Scientist: The target is large ribosomal subunit protein eL33: MKGKILSYRRGRRKQNVNQMLIEVENVTSKEDAEKLVGKKLVWETPGGREIKGELIAVHGGKGVLRAKFERNLPGQSITTFVEIEG

The starting nanobody is: QVQLVESGGGSVQPGGSLRLSCVVSGYTQSYYFVGWFRQVPGKGLEWVSGIYIDDGETYYADSVKGRFTISQDNAKNTVYLQMNSLKPEDTAMYYCAALLYDERLGRWEYYWGKGTQVTVSS

Predicted structure:
């Protein structure tokens, strides 16, 4: 399944790292989003490398989740899609 | 119904400064993110900076950190991008975009302005 990278959002402690807000296809409620916490995801760079991440928390009540990636994603990732382990 | 209008682009020599403005109208919800993006002809769109309107948190691409500052004036529904120490590689069409929840579509969407050109050259 796919998700759209919406924006950066700093995590709870703000000491660490750009987390990303992900809008997951066909997920529109908090209840459905909660089922996806813990799933792995991958963003592919323009050069073909993969950057791996994980859905770590629900954000809001409209099917958006926070993701943490193994390294910061570049700005060109915003508005692009990630592949979510299904 | 939502409209975004950029202004403030122009030509400047390397090391110069410009201030872009983005006026957002037609949106009634209090929570949204406004971002600046740029595009060089023949290349992909690049996010530059953004601000969450509700809490004022700001974000910058690594390529512009320390040189660009995003800010807001909520009374004017306006977001600014102060661009200092401009370089030739900053030359691009600059777009503002608002991330809004579209009730009709049931999802978050970016709504785009028409862009304002920034040219940095001697």
């Amino acid at each position: 399944m796919k998700g759209k990278i919406l924006s950066y959002r700093r995590g709870r402690r703000k000491q660490n790292v750009n987390q990303m807000l992900i809008e997951v296809e066909n997920v529109t409620s908090k209840e459905d989003a909660e089922k996806l916490v813990g799933k792995k995801l991958v963003w592919e760079t323009p050069g073909g490398r993969e950057i791996k991440g994980e859905l770590i928390a629900v954000h809001g009540g409209k099917g958006v989740l926070r993701a943490k990636f193994e390294r910061n994603l570049p700005g060109q990732s915003i508005t692009t899609f990630v592949e979510i382990e299904g | 119904q939502v409209q975004l209008v950029e202004s403030g682009g122009g030509s400047v020599q390397p090391g110069g400064s410009l201030r872009l403005s983005c006026v957002v109208s037609g949106y009634t919800q209090s929570y949204y993110f406004v971002g600046w993006f740029r595009q060089v002809p023949g290349k992909g769109l690049e996010w530059v900076s953004g601000i969450y309107i509700d809490d004022g948190e700001t974000y910058y691409a690594d390529s512009v950190k320390g040189r660009f500052t995003i800010s807001q004036d909520n009374a004017k529904n306006t977001v600014y991008l102060q661009m200092n120490s401009l370089k030739p590689e900053d030359t691009a069409m600059y777009y503002c975009a608002a991330l809004l929840y579209d009730e009709r579509l049931g999802r978050w969407e970016y709504y785009w302005g028409k862009g304002t050109q920034v040219t940095v050259s001697s």

Colleague: Every structure and binding outcome here is computed rather than measured.

Scientist: Numbering sequentially along each chain, does E109I in CDR3 make the binder stickier to the target?

Colleague: No, it is predicted to be about equally sticky. Binder E109 forms a salt bridge with target K4, whereas isoleucine finds no lasting partner. The bridge from binder E57 to target K14 also disappears, so neither seems essential. The starting design remains the current lead.

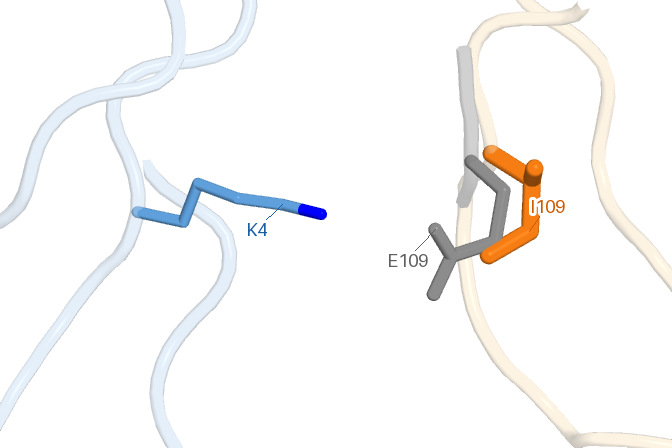
E109I beside target K4, with the old side chain gray, the new one orange and the target blue. In every panel, a dashed line is a polar contact in that particular model; the text counts only contacts that most of the models share.

Scientist: How would you describe the impact of G106K, also in CDR3?

Colleague: Positive, according to the prediction. Glycine and lysine both only graze target T28, so the contacts don't explain the gain. This design becomes the current lead.

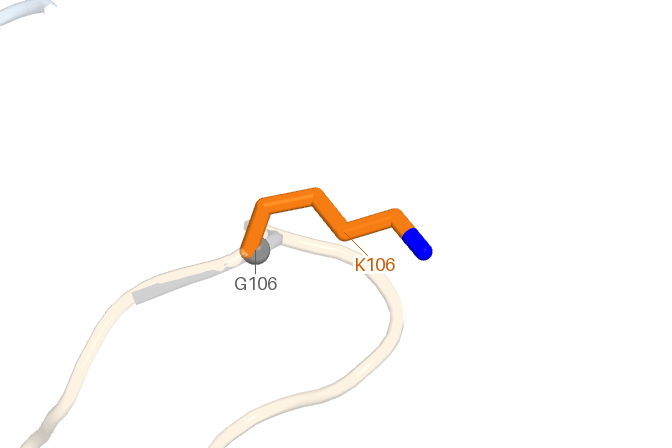
G106K, with no target residue near enough to draw.

Scientist: Would you classify Y59K in CDR2 as enhancing, neutral or detrimental?

Colleague: Detrimental to predicted affinity. Binder Y59 lies against target Y8, R9 and R10 and hydrogen-bonds to the R10 backbone. Lysine offers just a hydrogen bond to the R9 backbone. Nearby, binder Y52 and D55 shift from target R9 to R10, which gains a salt bridge from binder D54 but loses its bond to binder T58. A positive side chain probably suits these arginines less than an aromatic face does, so Y59 stays.

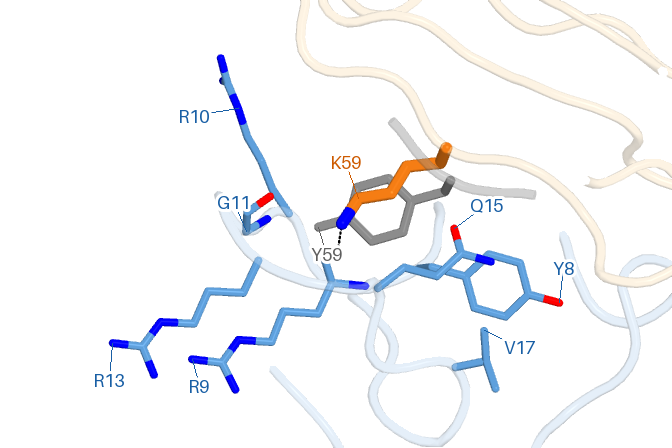
Y59K among target residues including Y8, R9 and R10.

Scientist: Is F33Y in CDR1, together with Y52D in CDR2, likely to harm binding?

Colleague: Yes, the predicted harm is large. In the current lead, binder F33 rests on target S7, while binder Y52 hydrogen-bonds to S7 and the Y8 backbone and leans against R9. The new design cannot be placed reliably and is dropped. Aspartate lacks tyrosine's reach and ring, which may matter, but either change could be responsible.

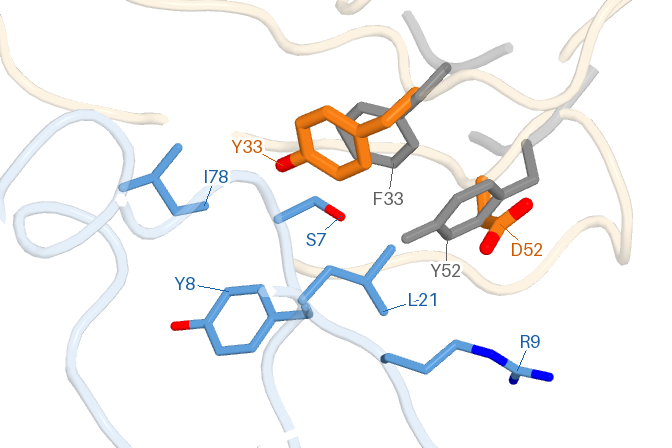
F33Y and Y52D near target S7, Y8, R9, L21 and I78.

Scientist: What do E57N and Y59E, both in CDR2, do to affinity?

Colleague: They reduce predicted affinity sharply. Binder E57 normally forms salt bridges with target R10 and K14, and binder Y59 covers target Y8 through R10. With both replaced, no trustworthy binding arrangement emerges. Moving the negative charge to position 59 apparently cannot make up for what is removed, and neither change is kept.

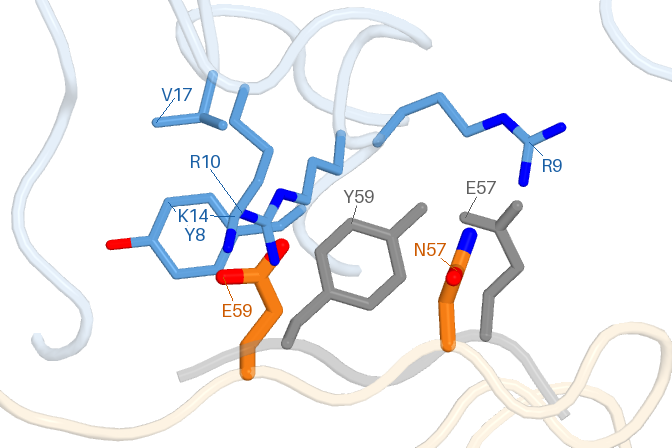
E57N and Y59E with target Y8, R9, R10, K14 and V17.

Scientist: Does T58Q, between those positions, make the binder stickier?

Colleague: No, about equally sticky in the model. Binder residue 58 hydrogen-bonds to target R10 through its own backbone, which glutamine does just as threonine does. That probably explains the tolerance. The current lead keeps T58.

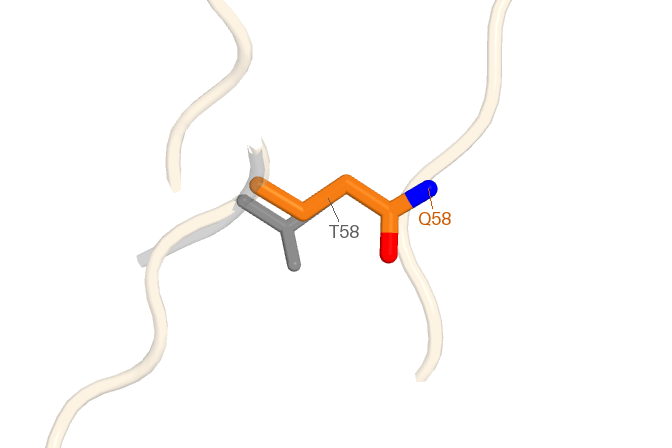
T58Q, with no target residue close enough to show.

Scientist: How would you describe the impact of E103D in CDR3?

Colleague: Negligible, the prediction suggests. Binder E103 forms a salt bridge with target K62. Aspartate has the same charge but is one carbon shorter, and it holds no consistent contact. The bridge therefore looks dispensable, and the current lead stands.

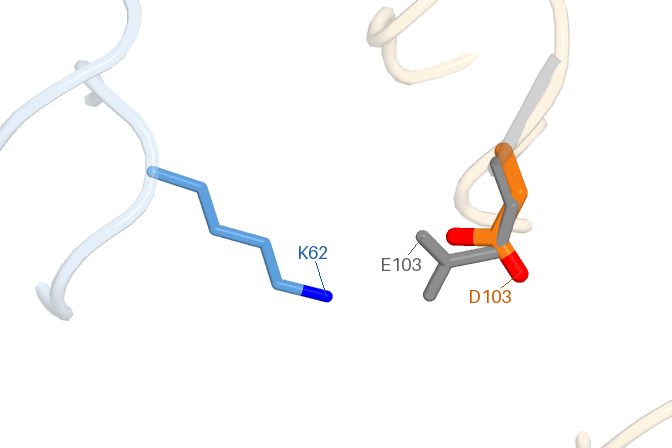
E103D beside target K62.

Scientist: Is K106L in CDR3 enhancing, neutral or detrimental?

Colleague: Neutral for computed affinity. Leucine, like lysine, only brushes target T28, although binder R107 gains a salt bridge with target E23. Since an uncharged residue does as well, the earlier gain probably doesn't depend on lysine's charge. K106 stays.

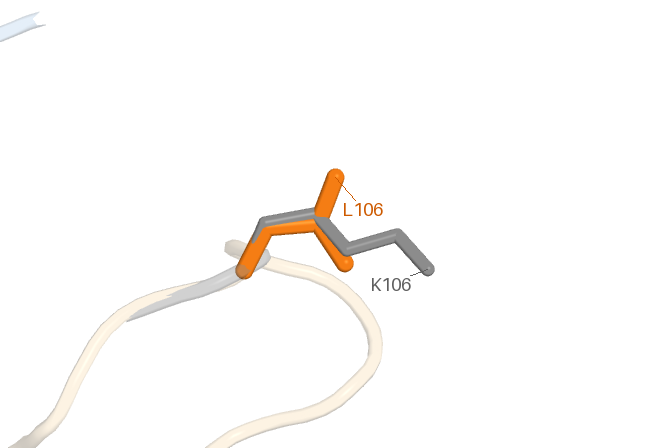
K106L, with no target residue within drawing range.

Scientist: Is R107E, next along the loop, likely to be harmful?

Colleague: Yes, it is expected to be very harmful. Binder R107 makes only glancing contact with target E23 in the current lead, yet the glutamate design has no dependable placement. Repulsion from E23 is a plausible cause, so charge may matter even where contact is slight. R107 is retained.

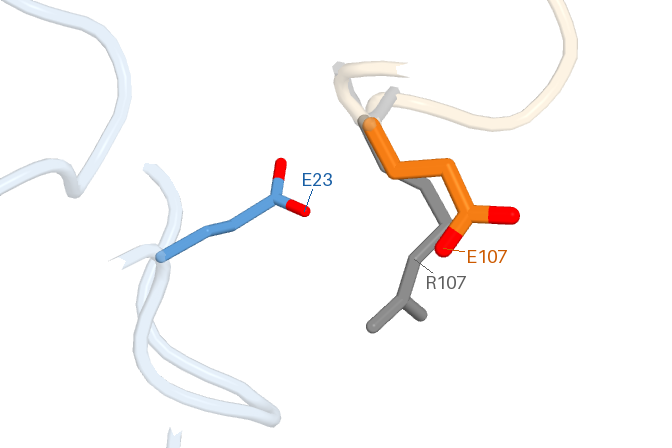
R107E beside target E23.

Scientist: What does Y110W in CDR3 do to affinity?

Colleague: It greatly reduces modelled affinity. Binder Y110 hydrogen-bonds to the backbone of target L6 and nestles against I78 and T79. Tryptophan is bulkier and lacks the hydroxyl, so it may be unable to do both jobs, though its complex is too uncertain to show this. The change is discarded.

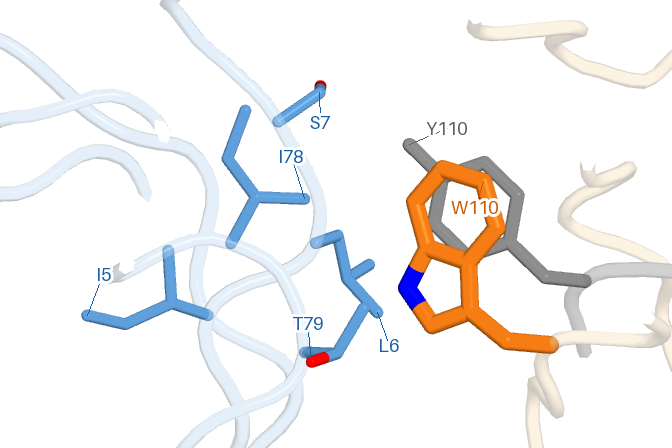
Y110W with target I5, L6, S7, I78 and T79.

Scientist: Does F33L in CDR1 make the binder stickier?

Colleague: Yes, it is predicted to be stickier. Phenylalanine sits against target S7, which leucine hardly reaches, while binder framework residue F37 gains contact with target T79. Perhaps the smaller side chain lets the neighbouring surface settle closer. F33L joins G106K in the current lead.

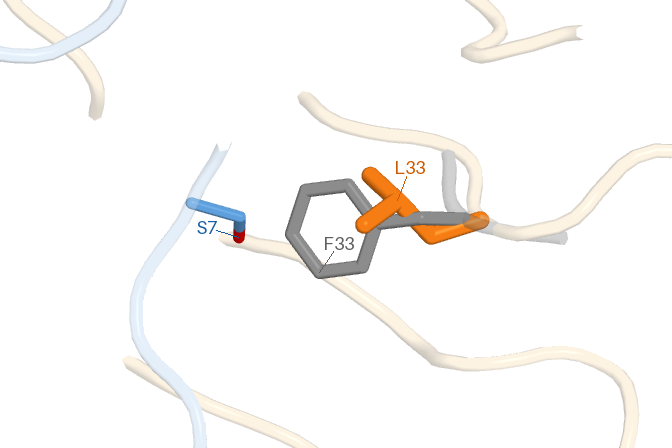
F33L beside target S7.

Scientist: How would you describe the impact of Y32Q in CDR1 with K106E in CDR3?

Colleague: Most likely negligible, going by the model. Binder Y32 touches target L21 and hydrogen-bonds to target H59, and glutamine maintains neither contact. Position 106 still just skims target T28 despite the reversed charge. Both positions seem tolerant, unless the effects cancel. The current lead is unchanged.

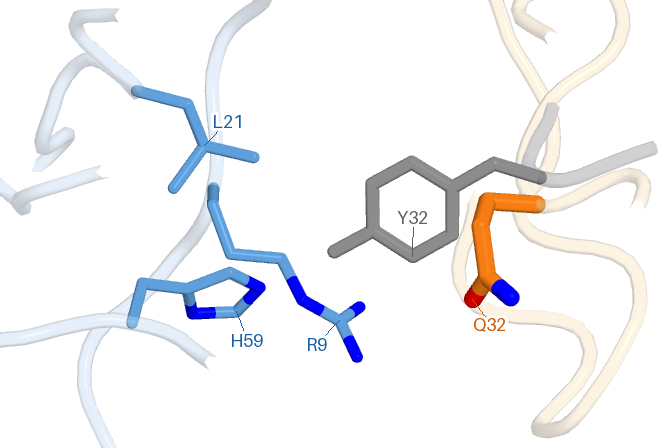
Y32Q with target R9, L21 and H59.

Scientist: How would you classify E103D with Y110A, both in CDR3?

Colleague: Strongly detrimental to predicted affinity, and the pair is rejected. The current lead links binder E103 to target K62 and binder Y110 to target L6, I78 and T79, but this design yields no credible complex. Because E103D alone is neutral in an earlier lead, the likelier cause is losing the ring and hydroxyl of Y110.

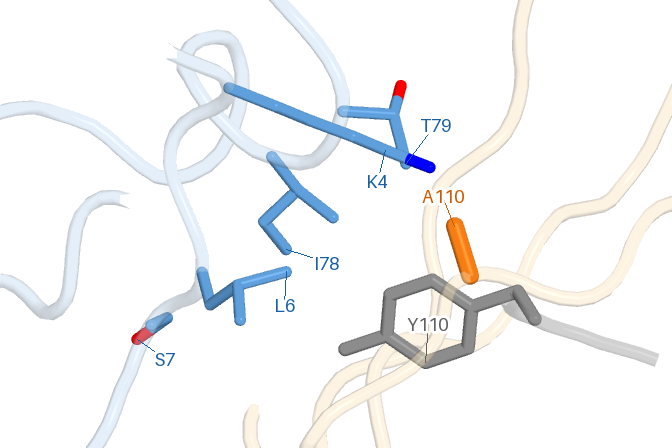
Y110A with target K4, L6, S7, I78 and T79.

Scientist: Is Y32Q in CDR1 with W108F in CDR3 likely to be harmful?

Colleague: No, it is predicted to be beneficial. Binder Q32 again gives up target L21 and H59. At binder position 108, phenylalanine preserves tryptophan's packing against target L6 and E23 and its backbone hydrogen bond to E23. It loses the bond to K4 but also lies against K62 and V64. A close approach between the positive charges of binder R107 and target K4 disappears too. The smaller ring may fit this patch better, although no design tests it alone. Both changes enter the current lead.

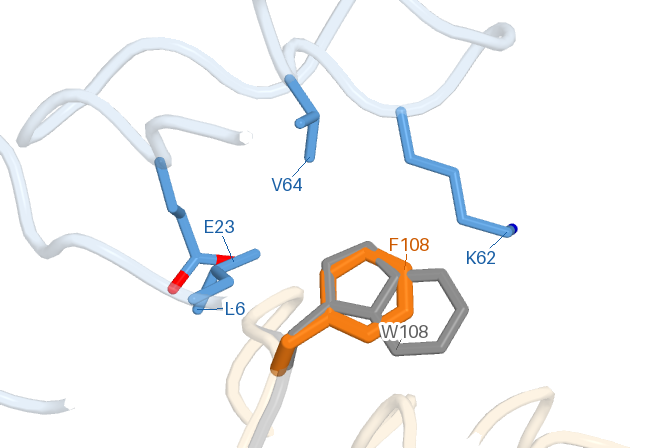
W108F with target L6, E23, K62 and V64.

Scientist: What do Y101K and E103Q in CDR3 do to affinity?

Colleague: They cut expected affinity severely. Binder Y101 rests against target K62, which binder E103 now scarcely meets. The changes put a positive charge near that lysine while removing a ring and a negative charge. Repulsion is plausible, but the binder's position is unresolved and the two effects can't be separated. Neither change is carried forward.

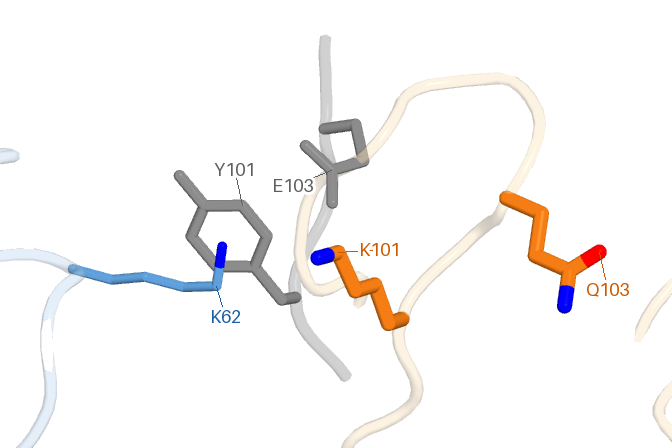
Y101K and E103Q laid onto the earlier design's pose, beside target K62.

Scientist: Does Y110I in CDR3 make the binder stickier?

Colleague: No, far less sticky by prediction, with no reliable fit to the target. Isoleucine is hydrophobic, but its side chain cannot hydrogen-bond to the target L6 backbone or offer a flat ring to I78 and T79. Taken with tryptophan and alanine, this suggests the site needs tyrosine's particular shape and hydroxyl. Y110 stays.

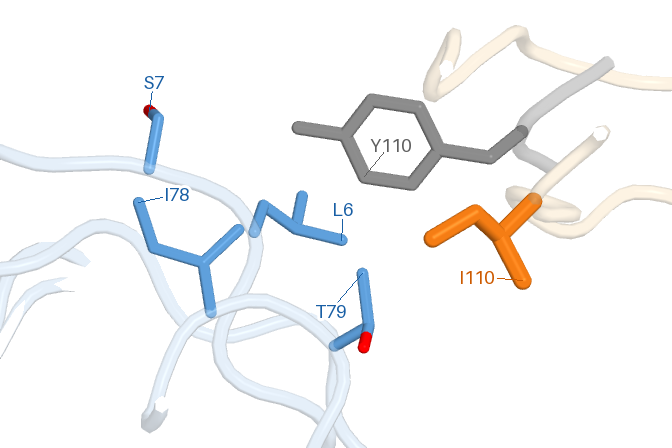
Y110I with target L6, S7, I78 and T79.

Scientist: How would you describe the impact of Y52E in CDR2?

Colleague: Strongly negative in the prediction. Glutamate forms a salt bridge with target R9, but gives up tyrosine's packing there and its hydrogen bonds to target S7 and the Y8 backbone. Binder D55 also loses its bridge to R9, and binder Y59 its bond to the target R10 backbone. The new charge pair seems a poor trade for that network, so Y52 remains.

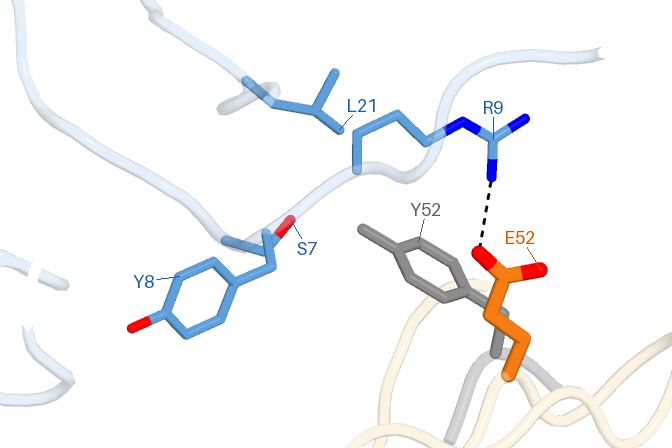
Y52E with target S7, Y8, R9 and L21.

Scientist: Is Y59L in CDR2 with L99G in CDR3 enhancing, neutral or detrimental?

Colleague: Highly detrimental to computed affinity. Binder Y59 now spans target Y8, R9, R10 and N18 and bonds to the R10 backbone, while binder L99 meets target L6. No convincing complex is found after the changes. Losing the ring at 59 and the whole side chain at 99 probably strips packing from both patches, though their shares are unknown. The current lead holds.

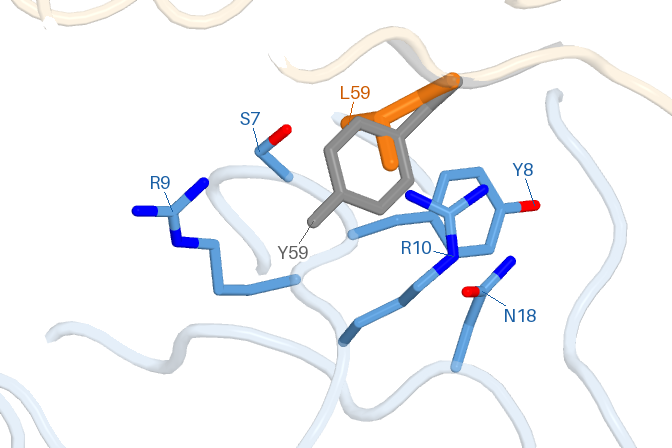
Y59L laid onto the earlier design's pose, with target S7, Y8, R9, R10 and N18.

Scientist: Which design comes out best overall?

Colleague: The one carrying Y32Q, F33L, G106K and W108F. It is predicted to bind far better than the start, with moderate confidence in its interface. Its sequence is: QVQLVESGGGSVQPGGSLRLSCVVSGYTQSYQLVGWFRQVPGKGLEWVSGIYIDDGETYYADSVKGRFTISQDNAKNTVYLQMNSLKPEDTAMYYCAALLYDERLKRFEYYWGKGTQVTVSS

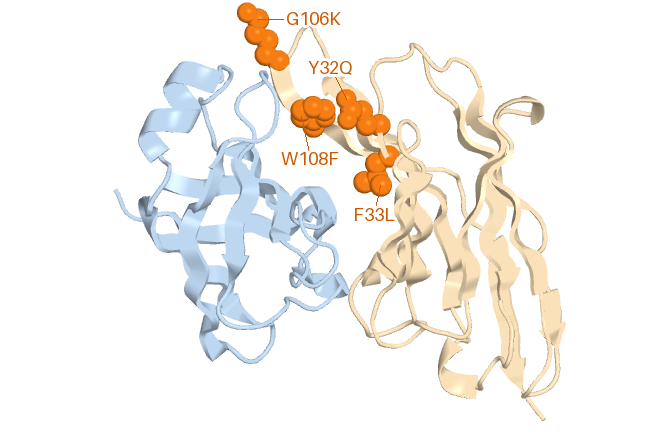
The final complex, with the target pale blue, the binder pale orange and the side chains that differ from the start as orange spheres.

Scientist: What does this target want from a binder?

Colleague: The predictions favor tyrosines that combine packing with hydrogen bonds to the target backbone: binder Y52 and Y59 along target S7 to R10, and binder Y110 at target L6, I78 and T79. Around them, binder F37 and W47 cover target I78, binder L99 meets target L6, and binder Y101 meets target K62, though none of these is tested alone. Leucine is favored over phenylalanine at binder position 33, and phenylalanine at 108 is favored in combination with Q32. At 106, lysine does better than glycine, and leucine does about as well as lysine.

Binder D55 and E57 supply acidic partners for target R9 and R10, while the salt bridges from binder 103 and 109 each look expendable. The predictions argue against putting like charges together, as with glutamate at binder 107 near target E23 and possibly lysine at binder 101 near target K62. Above all, they disfavor replacing the tyrosines at 52, 59 and 110, even with a charge that appears to complement the target.